The target is a PapB/FocB family protein from Escherichia coli, a transcriptional regulator of fimbrial expression.

Target sequence: MDIQNRNKTYLNLLTSKHSMIYLSRGGVGHDHFWLLTELTSIRSEKMIRALYDYFVSGYLRSEICDMHGVSQSNLSLSIKKIQHTYKIVKALEHLN

The binder is a nanobody, numbered sequentially along its chain.

Starting sequence: EVQLVESGGGLVQAGGSLRLSCVASGIDISNHGLAWYRQPPGNERDWVATIYKDRASYADSVKGRFTVSRDNAKNTLYLQMNSLEPEDTATYYCWDYRAEIWGQGTLVTVSS

In silico complex, binder last:
Amino acid sequence: MDIQNRNKTYLNLLTSKHSMIYLSRGGVGHDHFWLLTELTSIRSEKMIRALYDYFVSGYLRSEICDMHGVSQSNLSLSIKKIQHTYKIVKALEHLN
Amino acid sequence: EVQLVESGGGLVQAGGSLRLSCVASGIDISNHGLAWYRQPPGNERDWVATIYKDRASYADSVKGRFTVSRDNAKNTLYLQMNSLEPEDTATYYCWDYRAEIWGQGTLVTVSS
């Protein structure tokens, strides 16, 4: 009945086929990071700087929390948003 | 008053070297994350390098050519730039993540 709940379930099934696909800490290029961030709803400049240091610069989460003054829970949630977006992009690539 | 002041910019031929300094006053930067950014003419500021404690990271375009370091006794951040290319031409800024402040910038021009 609920189309949005069906869509979430379908997306979870699609992304589970690509569960081994993920972005390595420090393994993301500058332009790649910015494109992924644009696809998310993340707009806090402070959080975007923190995520850049995780994905591009390669700092550990604990270092980023100390350096940027962000909470570990908010950082971990935002990392997951970027990883999920990447998995969707890879799933779409396979359908094209 | 808290300030970051960059210096050491100038005109240099391709293949040359420069060392930039960023002196902090009004704040102790010893335990802060610090970064260098650069703004090429007509473009936005781009990340160059970050130092946190004694660990450094670099943009791909400068790896192997640039070295970030600091001297906590002098409250100063450095950027050693070697094998400079015309694409390195920019105004270079230092940034303090904890204090959330920029310096005024120092211009680096690399001629061929």

The site on the target combines helical residues (Lys46, Arg49, Tyr52, Asp53, Ser57, Glu63, Asp66, Met67, His68) with loop residues (Gly58, Tyr59, Leu60, Gly69). At the start, the nanobody's CDR2 lies against Tyr59 and Glu63, its CDR3 reaches Lys46 and His68, and both meet Asp66 and Met67. Its framework touches the target's Arg49 and Tyr52.

Every structure and binding outcome here is a computed prediction, with no experimental measurement behind it. Each step mutates the reference, meaning the best design so far, and is judged against it.

## Step 1: S57A and W95L

With S57A in CDR2 and W95L in CDR3, predicted affinity rises sharply. The binder's Ser57 only grazes the target's Ser57 and Tyr59, whereas alanine packs against both. Trp95 has no stable contact, but leucine rests on the target's Arg49. The binder's Arg98 also gains a backbone-to-backbone hydrogen bond with Met67.

Compact nonpolar side chains may fit these spots better, though the credit cannot be divided between them. Both mutations enter the reference.

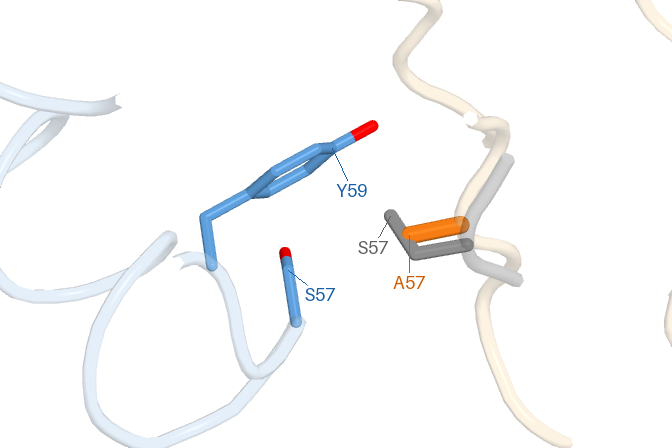
S57A beside the target's Ser57 and Tyr59, with the old side chain gray, the new one orange and target residues blue. Each close-up shows one of several predicted models, with close polar atoms joined by dashes; the text follows the consensus of the predictions, so the two can differ.

## Step 2: T50Y

The CDR2 mutation T50Y is predicted to bind far worse. Thr50 packs against the target's Tyr59 and makes a backbone hydrogen bond to it. With tyrosine there, the nanobody cannot be placed reliably, perhaps because the ring needs too much room. Thr50 stays.

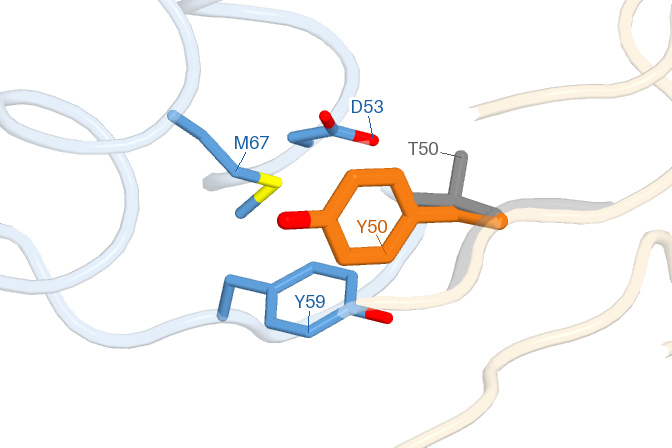
T50Y laid onto the reference pose, with target Asp53, Tyr59 and Met67.

## Step 3: T50L and L95Q

Together, T50L and L95Q underperform in silico. Leu50 packs against the target's Tyr59 and Met67 but lacks threonine's backbone hydrogen bond, and Gln95 gives up leucine's contact with Arg49. Other contacts shift: the binder's Gly33 bonds to the Met67 backbone, while its Ala57 leaves Tyr59. Either mutation could be responsible, and neither is kept.

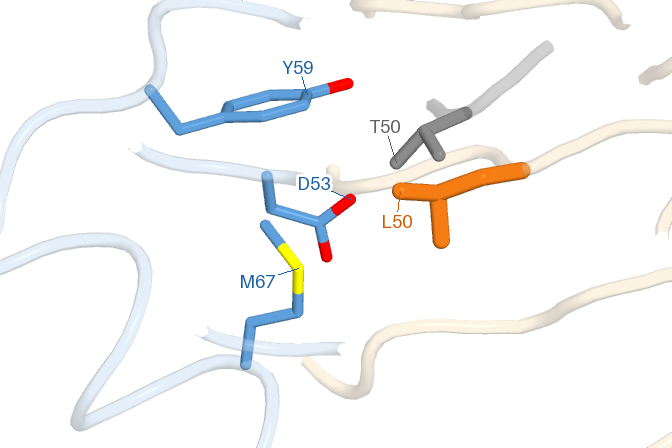
T50L with target Asp53, Tyr59 and Met67.

## Step 4: L95D and Y97W

Predicted affinity falls steeply with the CDR3 pair L95D and Y97W. In the reference, both positions pack against the target's Arg49, and Tyr97 also meets Met67 and His68. The variant has no dependable pose. Aspartate might seem a natural partner for arginine, but it removes nonpolar surface, while tryptophan adds bulk; either could be the cost. Both are dropped.

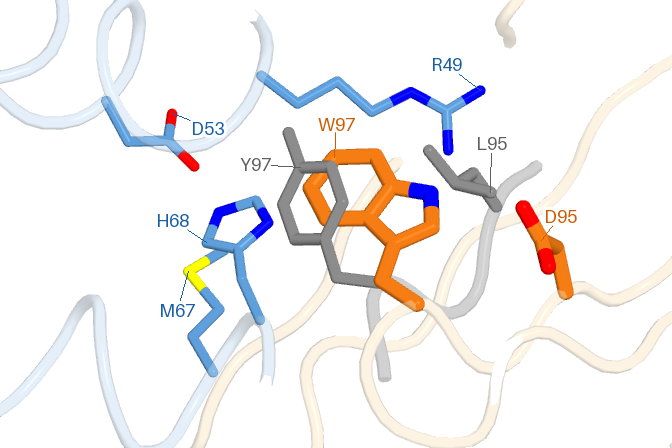
L95D and Y97W with target Arg49, Asp53, Met67 and His68.

## Step 5: G33R

G33R, in CDR1, underperforms badly in silico. Gly33 just brushes the target's Met67, and arginine leaves the binding pose uncertain. A residue with few contacts can still matter: glycine may allow a close approach that a long side chain blocks. The reference is unchanged.

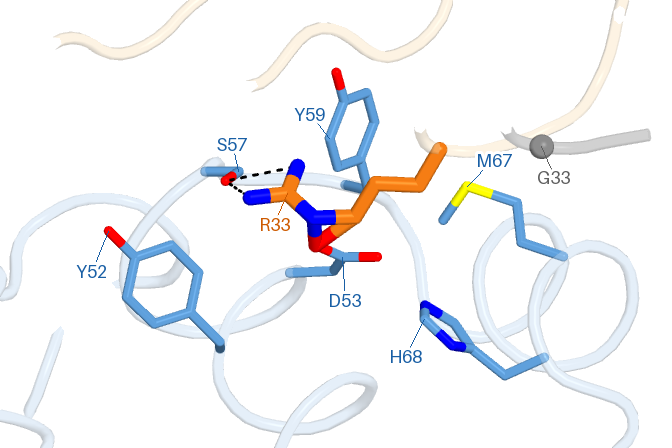
G33R with target Tyr52, Asp53, Ser57, Tyr59, Met67 and His68.

## Step 6: T50I and Y52F

The design carrying T50I and Y52F in CDR2 is predicted to bind much worse. The binder's Tyr52 lies against the target's Tyr59, Glu63, Asp66 and Met67 and hydrogen-bonds to Asp66, while Thr50 sits on Tyr59. Each mutation removes a hydroxyl, and no convincing pose remains. Lost hydrogen bonding is a plausible cause, though neither change is isolated. Both are discarded.

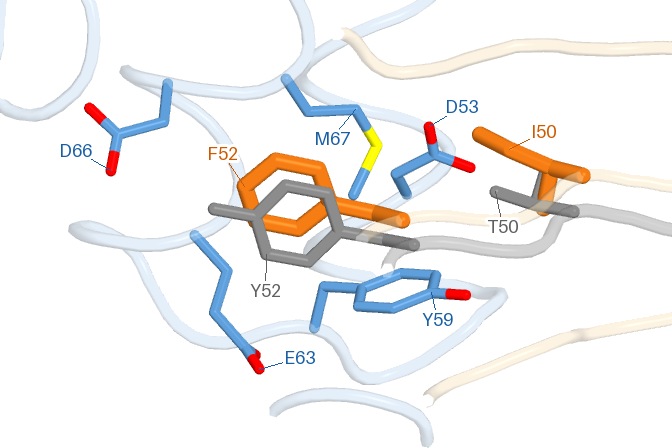
T50I and Y52F with target Asp53, Tyr59, Glu63, Asp66 and Met67.

## Step 7: N31S

N31S in CDR1 leaves predicted affinity essentially unchanged. Asparagine and serine both only skim the target's Asp66, so this swap between polar residues at the rim has little to gain or lose. The reference keeps Asn31.

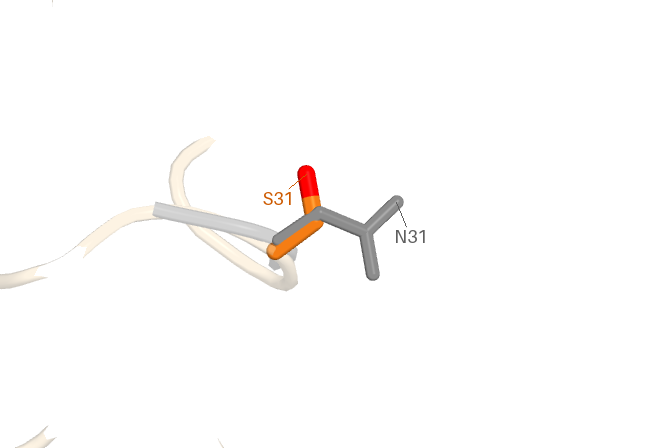
N31S, with no target residue close enough to be drawn.

## Step 8: Y97L

Y97L in CDR3 outperforms the reference in silico. Tyrosine packs against the target's Arg49, Met67 and His68; leucine retains only His68. Meanwhile, the binder's Gly33 gains a backbone-to-backbone hydrogen bond with Met67, and its Arg98 makes a backbone bond to Lys46 and settles against His68.

There are losses too, including the Arg98 salt bridge to Asp66 and the binder's Ala57 contact with Tyr59. The smaller side chain may let the surrounding loops seat better, outweighing these. Leu97 joins the reference.

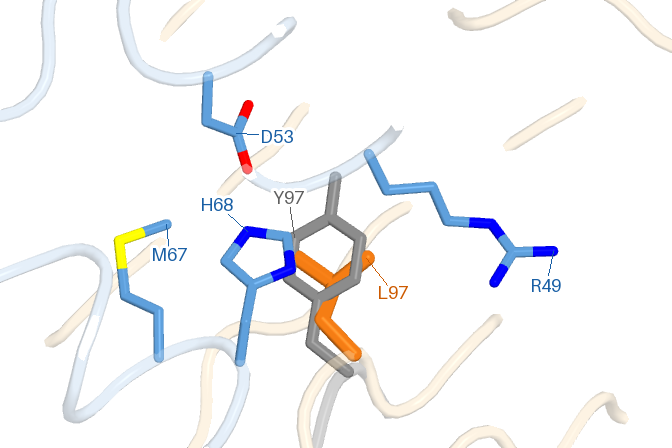
Y97L with target Arg49, Asp53, Met67 and His68.

## Step 9: A56G and R98K

Predicted affinity rises with A56G in CDR2 and R98K in CDR3. Position 56 hardly touches the target's Tyr59 before or after, although the neighbouring Ala57 regains its packing there. Lys98 preserves arginine's hydrogen bonds to the target's Lys46, Asp66 and Met67, and its packing on His68 and Gly69. It also restores the salt bridge to Asp66.

Lysine may place its charge better, or glycine may relax CDR2. Both mutations are carried forward.

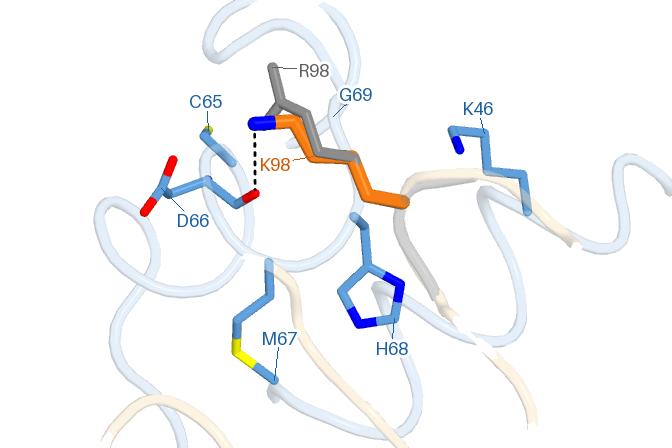
R98K with target Lys46, Cys65, Asp66, Met67, His68 and Gly69.

## Step 10: L97E

With L97E in CDR3, the nanobody is predicted to bind far worse. Leu97 packs against the target's His68 and now also makes a backbone hydrogen bond to Lys46. Glutamate yields no reliable pose, possibly because it puts a charge where nonpolar packing is needed, near the target's acidic Asp53. Leucine stays.

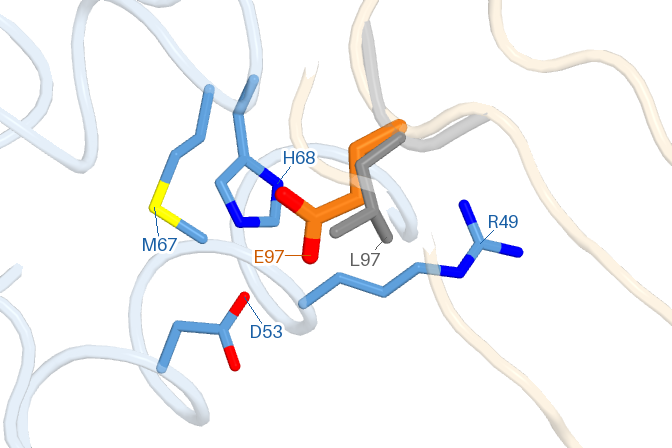
L97E laid onto the reference pose, with target Arg49, Asp53, Met67 and His68.

## Step 11: N31D and G33R

Combining N31D and G33R in CDR1 makes predicted affinity fall a long way. Asn31 is only marginally in contact with the target's Asp66, but Gly33 now bonds to the Met67 backbone. The variant has no trustworthy placement. G33R alone had a similar effect in step 5, so this says little about Asp31. Neither is adopted.

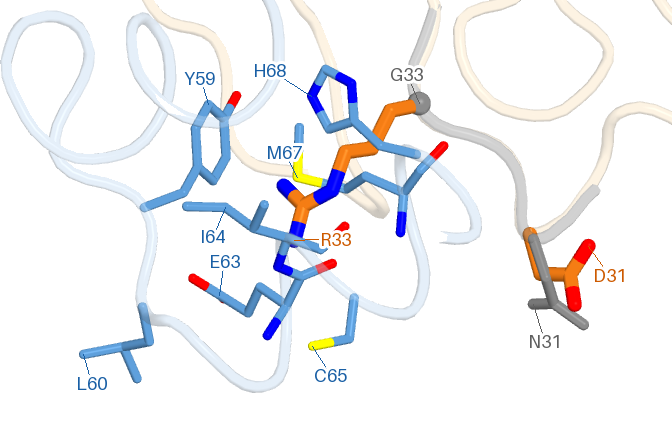
N31D and G33R laid onto the reference pose, with target residues including Tyr59, Glu63, Met67 and His68.

## Step 12: G33L and K98H

G33L in CDR1 with K98H in CDR3 underperforms by a wide margin in silico. Both original residues bond to the target's Met67 backbone, and Lys98 also pairs with Asp66. The new pose is unresolved. Leucine may crowd the backbone contact, and histidine, shorter and mostly neutral, is a poor substitute in a salt bridge. The reference stands.

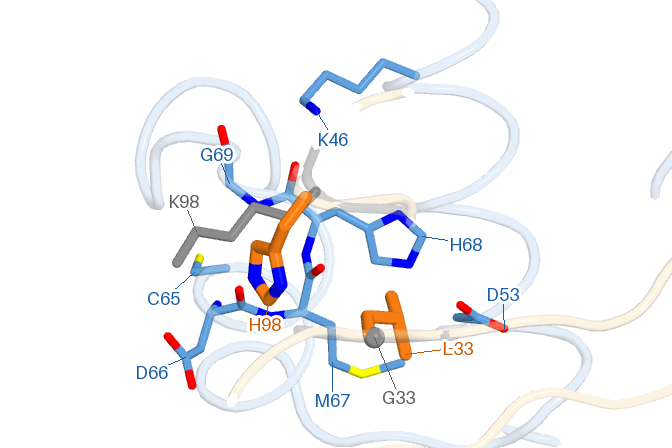
G33L and K98H laid onto the reference pose, with target residues including Lys46, Asp66, Met67 and His68.

## Step 13: Y52D and L97F

The pair Y52D (CDR2) and L97F (CDR3) is predicted to bind much worse, with no credible pose. Aspartate removes the binder's broad aromatic contact and brings a negative charge toward the target's Glu63 and Asp66. Phenylalanine puts a ring back where leucine meets His68. Either could hurt, and both are set aside.

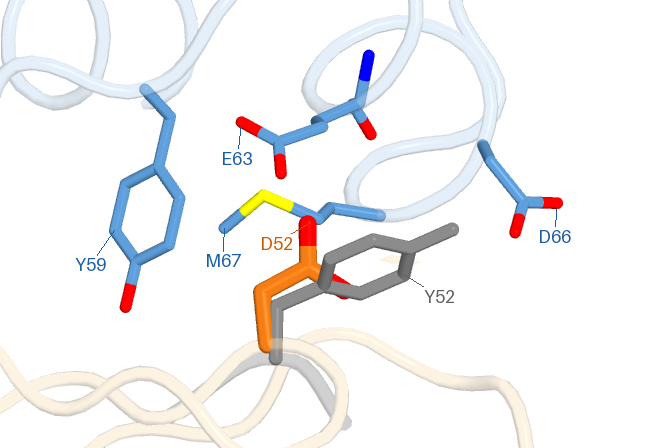
Y52D laid onto the reference pose, with target Tyr59, Glu63, Asp66 and Met67.

## Step 14: G33K and E100Q

Predicted affinity drops heavily with G33K in CDR1 and E100Q in CDR3. Glu100 forms salt bridges with the target's Lys46 and Arg49, which neutral glutamine cannot make. Lysine adds a long side chain at the backbone contact with Met67. The pose becomes uncertain, but the G33K change could explain that alone, so the value of Glu100 is not isolated. Neither is retained.

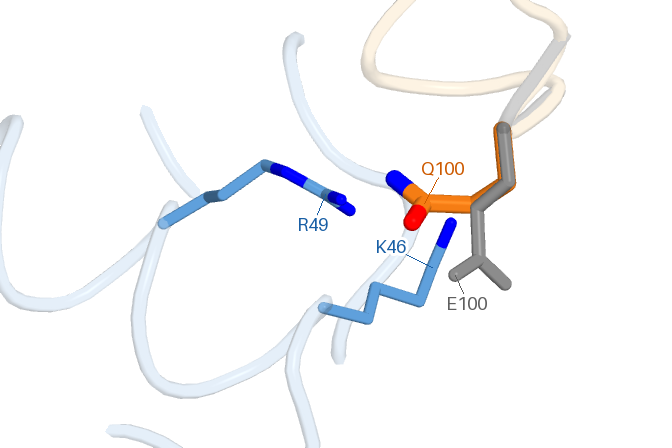
E100Q laid onto the reference pose, with target Lys46 and Arg49.

## Step 15: L97D

L97D in CDR3 strongly underperforms in silico. Leucine's packing against the target's His68 gives way to a design that cannot be docked with confidence. Aspartate is close to leucine in size, so this result, together with L97E, suggests that negative charge is the problem. Leu97 remains.

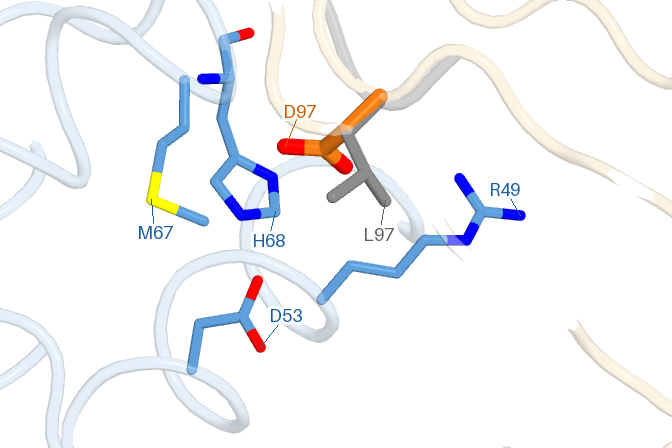
L97D laid onto the reference pose, with target Arg49, Asp53, Met67 and His68.

## Step 16: G33I

The CDR1 variant G33I is predicted to bind far worse. Glycine's backbone bond to the target's Met67 is well defined, whereas isoleucine leaves no settled pose. Charged and nonpolar replacements alike have now fared poorly here, which points to limited space or a need for glycine's flexibility. Gly33 is kept.

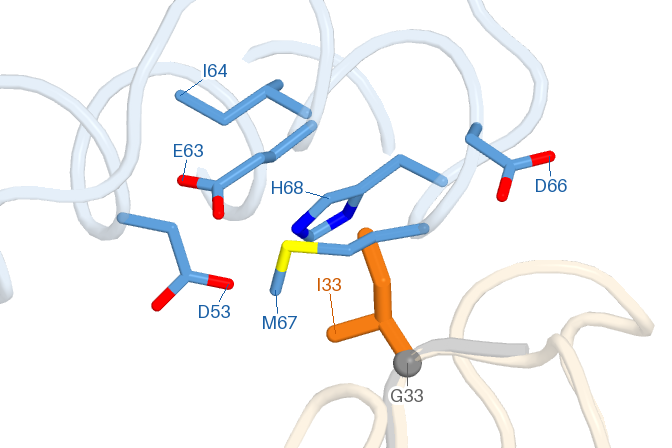
G33I laid onto the reference pose, with target residues including Asp53, Asp66, Met67 and His68.

## What the target wants

The best design is the reference from step 9, carrying A56G, S57A, W95L, Y97L and R98K. It is predicted to bind far better than the starting nanobody, with a confidently modelled interface.

Final sequence: EVQLVESGGGLVQAGGSLRLSCVASGIDISNHGLAWYRQPPGNERDWVATIYKDRGAYADSVKGRFTVSRDNAKNTLYLQMNSLEPEDTATYYCLDLKAEIWGQGTLVTVSS

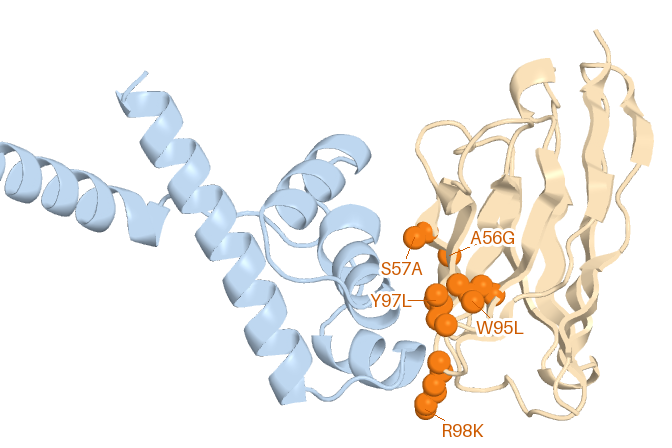
The final complex, with the target pale blue, the binder pale orange and side chains that differ from the start as orange spheres.

The predictions favor close backbone contact with the target's Met67, made by the binder's Gly33 and Lys98. They also favor modest nonpolar side chains: leucine at 97 against His68 and, with support only as a pair, leucine at 95 against Arg49 and alanine at 57 against the target's Ser57 and Tyr59.

In CDR2, the favored design keeps Thr50, which hydrogen-bonds to the target's Asp53 and Tyr59, and Tyr52, whose ring covers the patch from Tyr59 to Met67 and whose hydroxyl can bond to Asp66. The framework's Trp47 rests on the target's own Tyr52. Complementary charges complete the modelled interface, with the binder's Arg55 facing Glu63, Lys98 facing Asp66, and Glu100 facing Lys46 and Arg49.

The clearest things to avoid, by these predictions, are bulky side chains at binder position 33, tyrosine at 50, and acidic residues at 97, where leucine is also preferred to the aromatics. Polar replacements at 95, changes to Tyr52, histidine at 98 and loss of charge at 100 also look unfavorable, but each was tried only alongside another mutation.